# Side-chain replacements in a nanobody against a GNAT family acetyltransferase

The target is a GNAT family acetyltransferase from Ezakiella, or possibly one domain of it: MKTRLAKINDIDELLVLQKKFHVDTISPEDKPDGFVTTKLTEDQWKSLIEDEKGVSVLIDEDKDDKIVGYALAASWDYWKVWPLFHYMIDRLHEDTYKGEVMSVENSYQYGPICILKEYRSTGAFEKLFFFSLATMKDRFKYLLTFVNQINPRSFNAHTHKVGLDVIKEFEFNNNKYWELGTTTDRTE

The starting nanobody, numbered sequentially along its chain: QVQLVESGGGLVQAGGSLRLSCAASGFTVSKNLMRWYRQAPGKEREWVAAIIGSGASTYYADSVKGRFTISRDNAKNTVYLQMNSLKPEDTAVYYCNVKPIGTGTPGNEYWGQGTQVTVSA

Predicted starting complex, target first:
Amino acid sequence: MKTRLAKINDIDELLVLQKKFHVDTISPEDKPDGFVTTKLTEDQWKSLIEDEKGVSVLIDEDKDDKIVGYALAASWDYWKVWPLFHYMIDRLHEDTYKGEVMSVENSYQYGPICILKEYRSTGAFEKLFFFSLATMKDRFKYLLTFVNQINPRSFNAHTHKVGLDVIKEFEFNNNKYWELGTTTDRTE
Amino acid sequence: QVQLVESGGGLVQAGGSLRLSCAASGFTVSKNLMRWYRQAPGKEREWVAAIIGSGASTYYADSVKGRFTISRDNAKNTVYLQMNSLKPEDTAVYYCNVKPIGTGTPGNEYWGQGTQVTVSA
């Protein structure tokens, strides 16, 4: 398996993958494994790829470079149009992590990370995470993300596979979340 | 000063049960991320279970899910690991761990000395 930044030509494939993981379109048998609530339009995918260089993809070289997973990362300015991210932006000043106050200048938002079921026990999560983290190292000191408290797979993957710290808990629209973070200077 | 003291390890036959305890001092278990790890001879330390938050949310490694239960007693400031249906591959030194949460300096991490669990065939 190989990681790279997404290209504009990948968008049609990414739209198909997004439907597989999104809460409104995920199959009932896959839903207990986790789903995402953020939905990007074609134009939002294009902006994320071109302007933010914020789409990392995992490809299977043995299957004609099929995209088998992706991770999203962008400045808070990109994310601000979604209500949850706007809520988080308004409260960044309340976050002190490693002795520094979080801001839209020193941090970015990571997620979602989505991997096809058959690739999940192969080290794919770690590989895609550290590739994405490295792409943001020169822009931001801190990665921030969130996990719904009822999602044990996501919590376990973020806190134990890639070692994110718990910053705080928060609530939005009757859901409870853990806010998680790390520094971009990590290589493993 | 933060201190974690594990107890309750021992020798047990496969299929048996043990309950480990982690007595904590210098911080409040209900306000922090509390975890159990284990390390078998010749292997890296691996995460086993976690308990966090006011609602006592619990999380487990796949290898122990359904067999182990993490819990805490806030009045005793103690975390427990109930281990049922033990297998020889559960043989390890078990460590209690705390990682602070909140707006301070959450990167600090503290470990106990560990307690040996040995599961005979």

All structures and binding effects described here are predicted by computation, not measured.

1. The starting nanobody is the first template, and this mutant changes glycine 55 to glutamate, threonine 103 to serine and threonine 105 to isoleucine. The combination is predicted to be beneficial. In CDR2, Glu55 forms a salt bridge with target Lys176, where glycine had no steady contact. In CDR3, Ser103 keeps only a faint touch on target Thr96, and Ile105 loses threonine's slight contact with target Lys98. The charge pair may help, but its effect is not isolated. This mutant becomes the template.

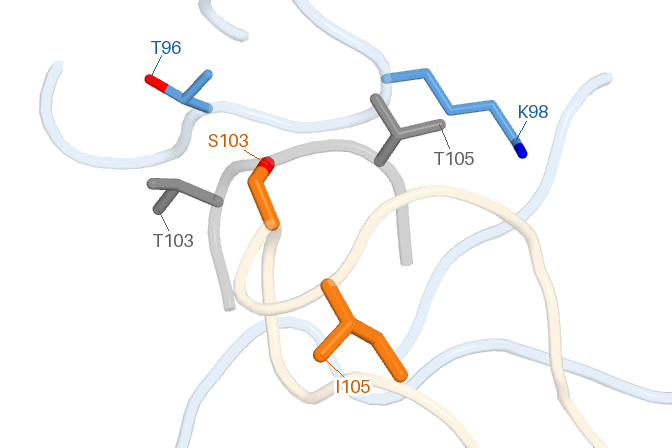
Threonine 103 to serine and threonine 105 to isoleucine near Thr96 and Lys98, with the old binder overlaid on the new pose (old side chains gray, new orange, target blue). Each close-up shows one of several predicted models, with close polar atoms joined by dashes; the discussion ignores those that don't recur across predictions.

2. Arginine 35 to tyrosine, serine 57 to threonine and lysine 99 to threonine together lower predicted affinity sharply. No reliable pose emerges. In the template, Arg35 of CDR1 hydrogen-bonds to the backbone of target Thr159, while Ser57 grazes target Gln149 and Trp178. Lys99 of CDR3 pairs with target Asp165 and hydrogen-bonds to the backbone of Gly163 and Leu164. Losing these long, positive side chains is a plausible cause.

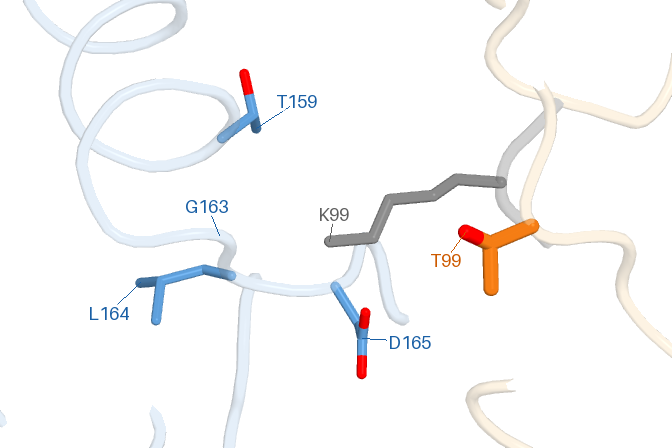
Lysine 99 to threonine, overlaid on the template pose near target Gly163, Leu164 and Asp165.

3. Changing arginine 35 to valine, isoleucine 52 to leucine and serine 103 to histidine is computed to be highly unfavorable. The binding mode becomes uncertain. Valine cannot make arginine's hydrogen bond, and leucine branches differently from Ile52, which nestles against target Phe155, Val166 and Trp178. Either could matter, as could the larger histidine.

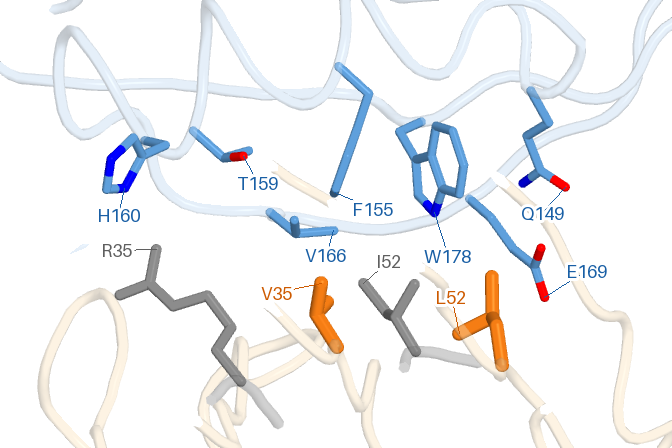
Isoleucine 52 to leucine and arginine 35 to valine, with target Phe155, Thr159, Val166 and Trp178.

4. Glycine 53 to glutamate is predicted to be strongly deleterious. The mutant has no dependable pose. Gly53 of CDR2 lies just within reach of target Trp178, with Glu169 nearby. Crowding, charge repulsion or a need for glycine's backbone flexibility could each explain the result.

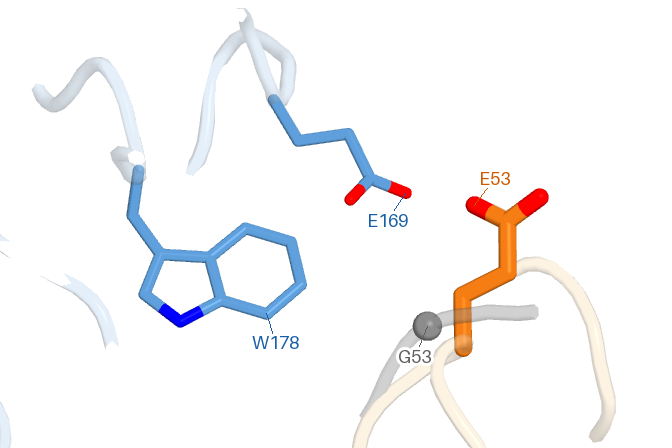
Glycine 53 to glutamate, overlaid on the template pose near target Glu169 and Trp178.

5. With isoleucine 52 to valine, predicted affinity decreases. Valine, one carbon smaller, still rests on target Trp178 but gives up Phe155 and Val166. Binder Ser54 gains hydrogen bonds to target Glu169, which apparently do not make up for the lost hydrophobic packing.

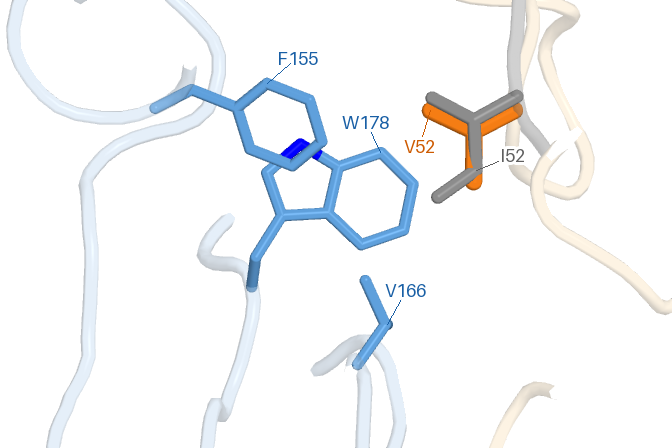
Isoleucine 52 to valine, with target Phe155, Val166 and Trp178.

6. The mutant with leucine 33 to methionine, serine 54 to tyrosine and isoleucine 101 to threonine underperforms badly in silico. It cannot be placed with confidence. In the template, Leu33 of CDR1 lies against target Phe155, Ile101 of CDR3 covers target Val166, and Ser54 skims target Glu169. Flexible methionine and polar threonine may suit these nonpolar partners poorly, though the effects cannot be separated.

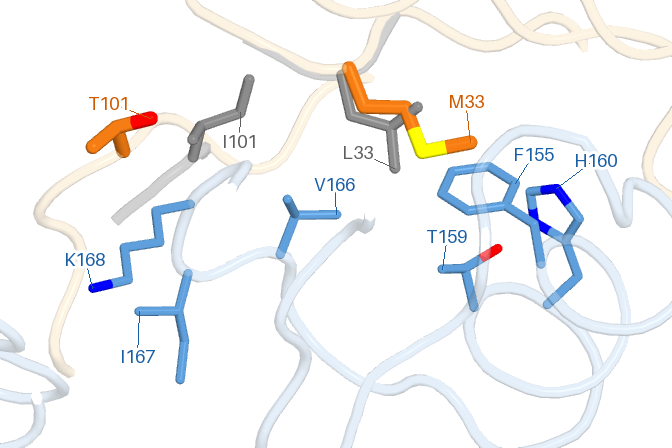
Leucine 33 to methionine and isoleucine 101 to threonine, overlaid on the template pose near target Phe155 and Val166.

7. Threonine 28 to alanine, isoleucine 52 to valine and lysine 99 to arginine are predicted to weaken binding greatly. Position 28 has no steady contact before or after, and Val52 behaves as in mutant 5. Arg99 keeps the salt bridge to target Asp165 but loses lysine's packing there and its hydrogen bonds to the Gly163 and Leu164 backbone. The drop exceeds that for valine alone, suggesting that position 99 needs lysine's shape as well as its charge, although Ala28 may contribute.

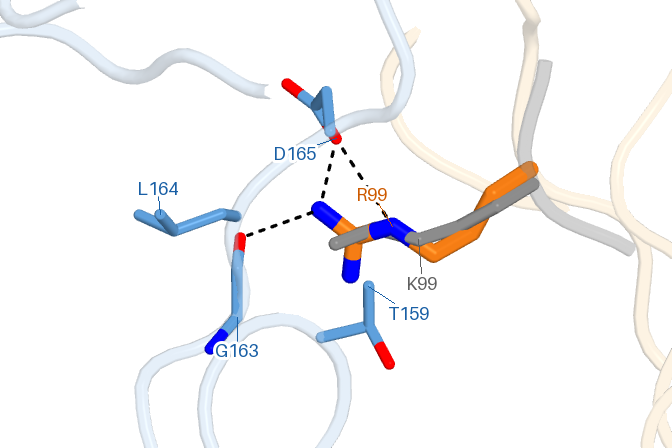
Lysine 99 to arginine, with target Gly163, Leu164 and Asp165.

8. Serine 54 to tyrosine, by itself, is computed to be unfavorable. Serine's light touch on target Glu169 disappears, and the ring finds no steady partner. So small a change in contacts does not readily explain the outcome.

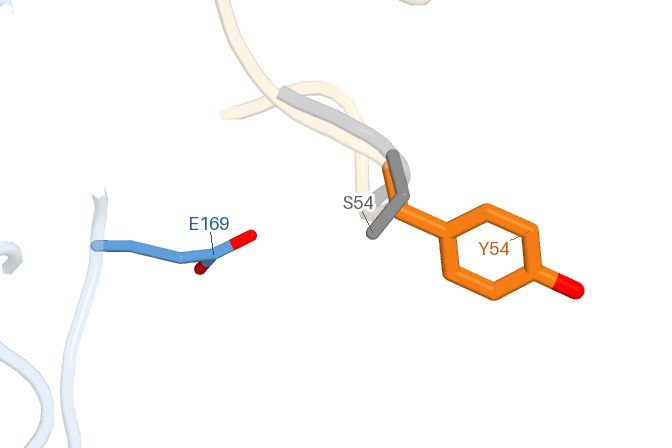
Serine 54 to tyrosine, with target Glu169.

9. Predicted affinity falls steeply with arginine 35 to isoleucine, glycine 53 to isoleucine and tyrosine 59 to serine. No convincing complex results. The template's Tyr59, in CDR2, lays its ring on target Pro152 and Phe155 and hydrogen-bonds to Trp178 and the Gln149 backbone. Serine keeps a hydroxyl but probably lacks the reach. The mutant also removes Arg35 and adds bulk at the sensitive position 53.

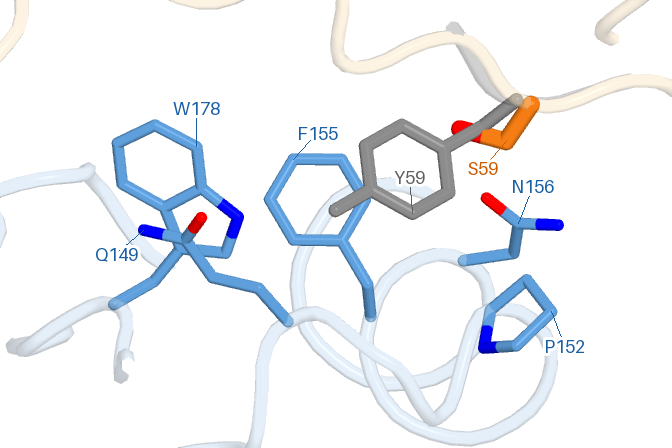
Tyrosine 59 to serine, overlaid on the template pose near target Gln149, Pro152, Phe155 and Trp178.

10. Isoleucine 52 to methionine, tyrosine 59 to glutamate and isoleucine 101 to tryptophan prove highly deleterious in the prediction. The pose is unresolved. All three original residues pack against nonpolar target surface, and the replacements may spoil that fit through flexibility, charge and bulk, respectively.

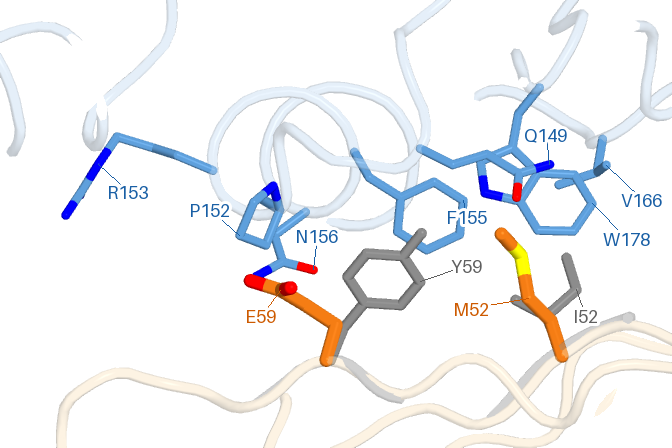
Tyrosine 59 to glutamate and isoleucine 52 to methionine, overlaid on the template pose near target Pro152, Phe155, Val166 and Trp178.

11. Glutamate 55 to serine, serine 57 to threonine and serine 103 to threonine are predicted to be neutral overall. The salt bridge to target Lys176 gives way to a marginal contact, while Thr103 settles more firmly on target Thr96. Thr57, like serine, only brushes target Gln149 and Trp178. Either the salt bridge matters little or the other replacements offset its loss. The template stays unchanged.

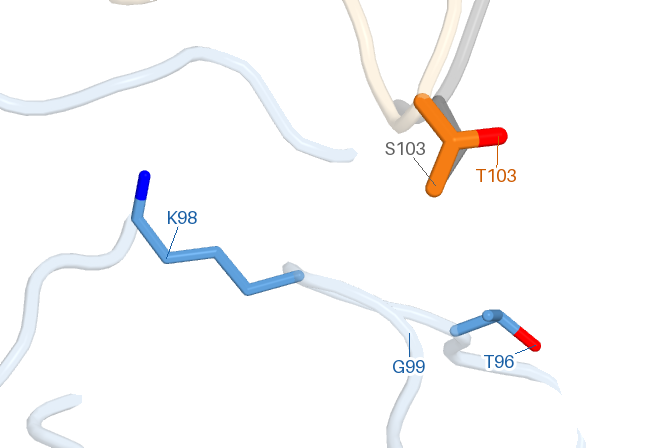
Serine 103 to threonine, with target Thr96, Lys98 and Gly99.

12. Isoleucine 52 to alanine is predicted to weaken binding severely. No trustworthy pose remains. A methyl group presumably cannot span target Phe155, Val166 and Trp178. From isoleucine through valine to alanine, each shortening lowers predicted affinity further.

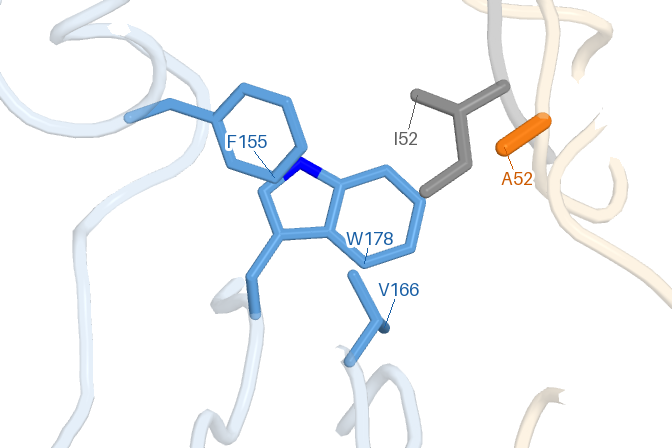
Isoleucine 52 to alanine, with target Phe155, Val166 and Trp178.

13. Combining glycine 53 to aspartate, glycine 102 to glutamate and serine 103 to arginine is computed to be very unfavorable. The nanobody's placement is again uncertain. In the template, Gly102 of CDR3 makes backbone-to-backbone hydrogen bonds with target Val166 and Ile167, along a strand. A side chain might disturb this pairing, but Asp53 could be enough to explain the loss, given mutant 4.

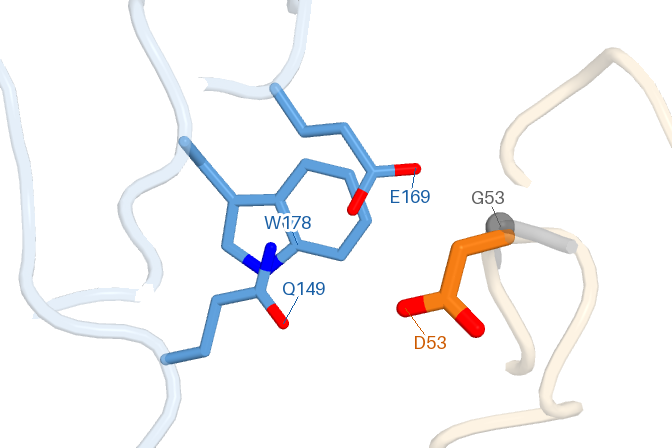
Glycine 53 to aspartate, overlaid on the template pose near target Gln149, Glu169 and Trp178.

14. Glycine 102 to histidine underperforms by a wide margin in silico. The backbone bond to target Val166 survives, but the bond to Ile167 is lost. Glycine probably lets the loop approach the strand in a way that a bulky residue cannot.

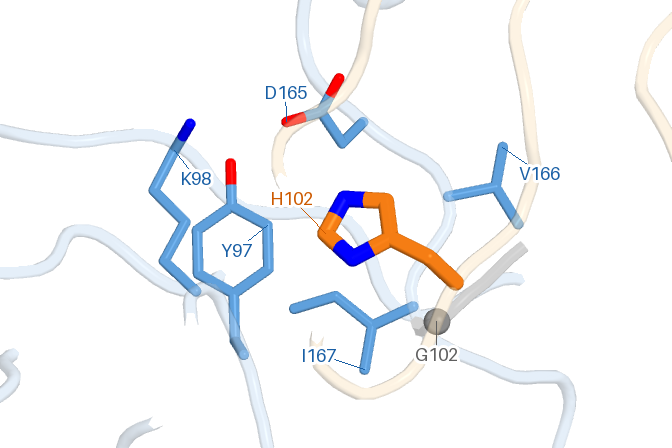
Glycine 102 to histidine, with target Asp165, Val166 and Ile167.

15. With tyrosine 59 to aspartate, isoleucine 101 to lysine and glycine 102 to tyrosine, predicted affinity decreases drastically. The model finds no secure pose. Charges replace the side chains that covered target Pro152, Phe155 and Val166, and a ring replaces the strand-pairing glycine. Any of these could be responsible.

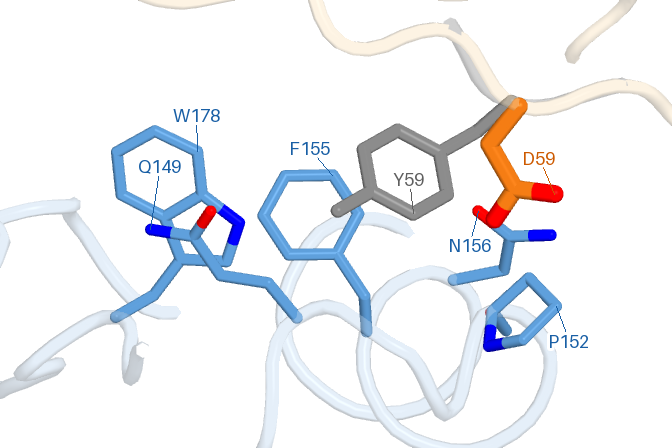
Tyrosine 59 to aspartate, overlaid on the template pose near target Gln149, Pro152, Phe155 and Trp178.

16. Serine 57 to valine is predicted to strengthen binding. Where this CDR2 serine merely grazed target Gln149 and Trp178, valine packs against Trp178. Binder Lys99 loses its hydrogen bond to the target's Gly163 backbone, yet the added nonpolar contact seems to outweigh that. Similarly shaped but polar threonine made no such packing in mutant 11. Val57 is retained.

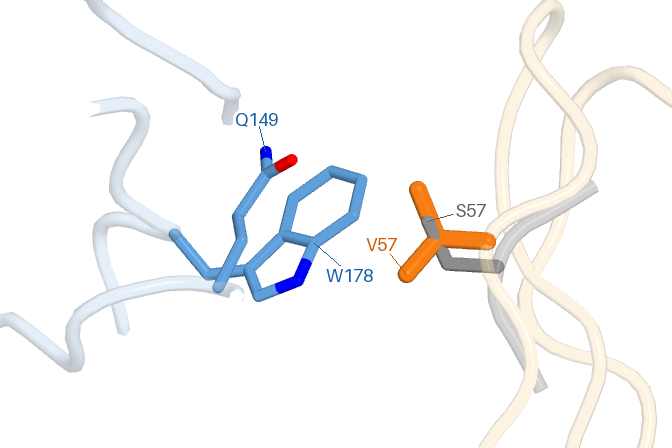
Serine 57 to valine, with target Gln149 and Trp178.

Mutant 16 is the best design overall, carrying Glu55, Val57, Ser103 and Ile105. It far outperforms the starting nanobody in silico, and its interface is modelled with confidence.

Final sequence: QVQLVESGGGLVQAGGSLRLSCAASGFTVSKNLMRWYRQAPGKEREWVAAIIGSEAVTYYADSVKGRFTISRDNAKNTVYLQMNSLKPEDTAVYYCNVKPIGSGIPGNEYWGQGTQVTVSA

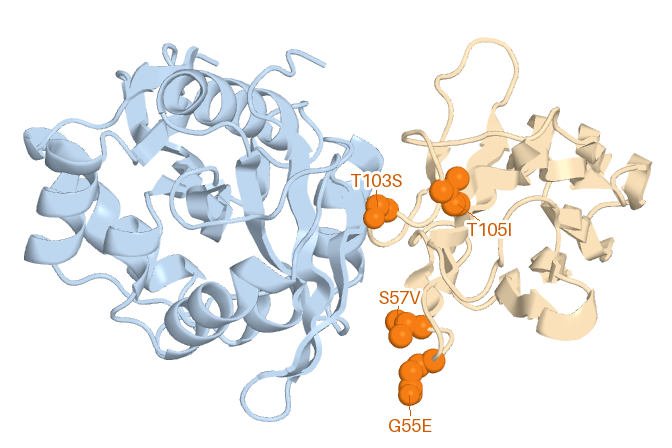
The final complex, with the target pale blue, the binder pale orange and side chains that differ from the start as orange spheres.

The predictions favor a binder that closely covers the target's nonpolar patch of Pro152, Phe155, Val166 and Trp178. Isoleucine at 52 and valine at 57 have direct support from single replacements. Leu33, Tyr59 and Ile101 complete the cover, though they are varied only in combinations. Glycine is favored at 53, and at 102, where the backbone pairs with the target strand.

Around this core, the models favor Lys99 for target Asp165 and Arg35 for the Thr159 backbone, again on evidence from combinations. Framework residues also take part but are never varied: Tyr37 and Trp47 meet target His160, Trp47 also meets Asn156, and Asp62 pairs with Arg153. Positions 55 and 103 appear more tolerant. The predictions argue against shortening Ile52, placing an acid at 53, adding a ring at 54 or 102, or putting charges on the hydrophobic patch.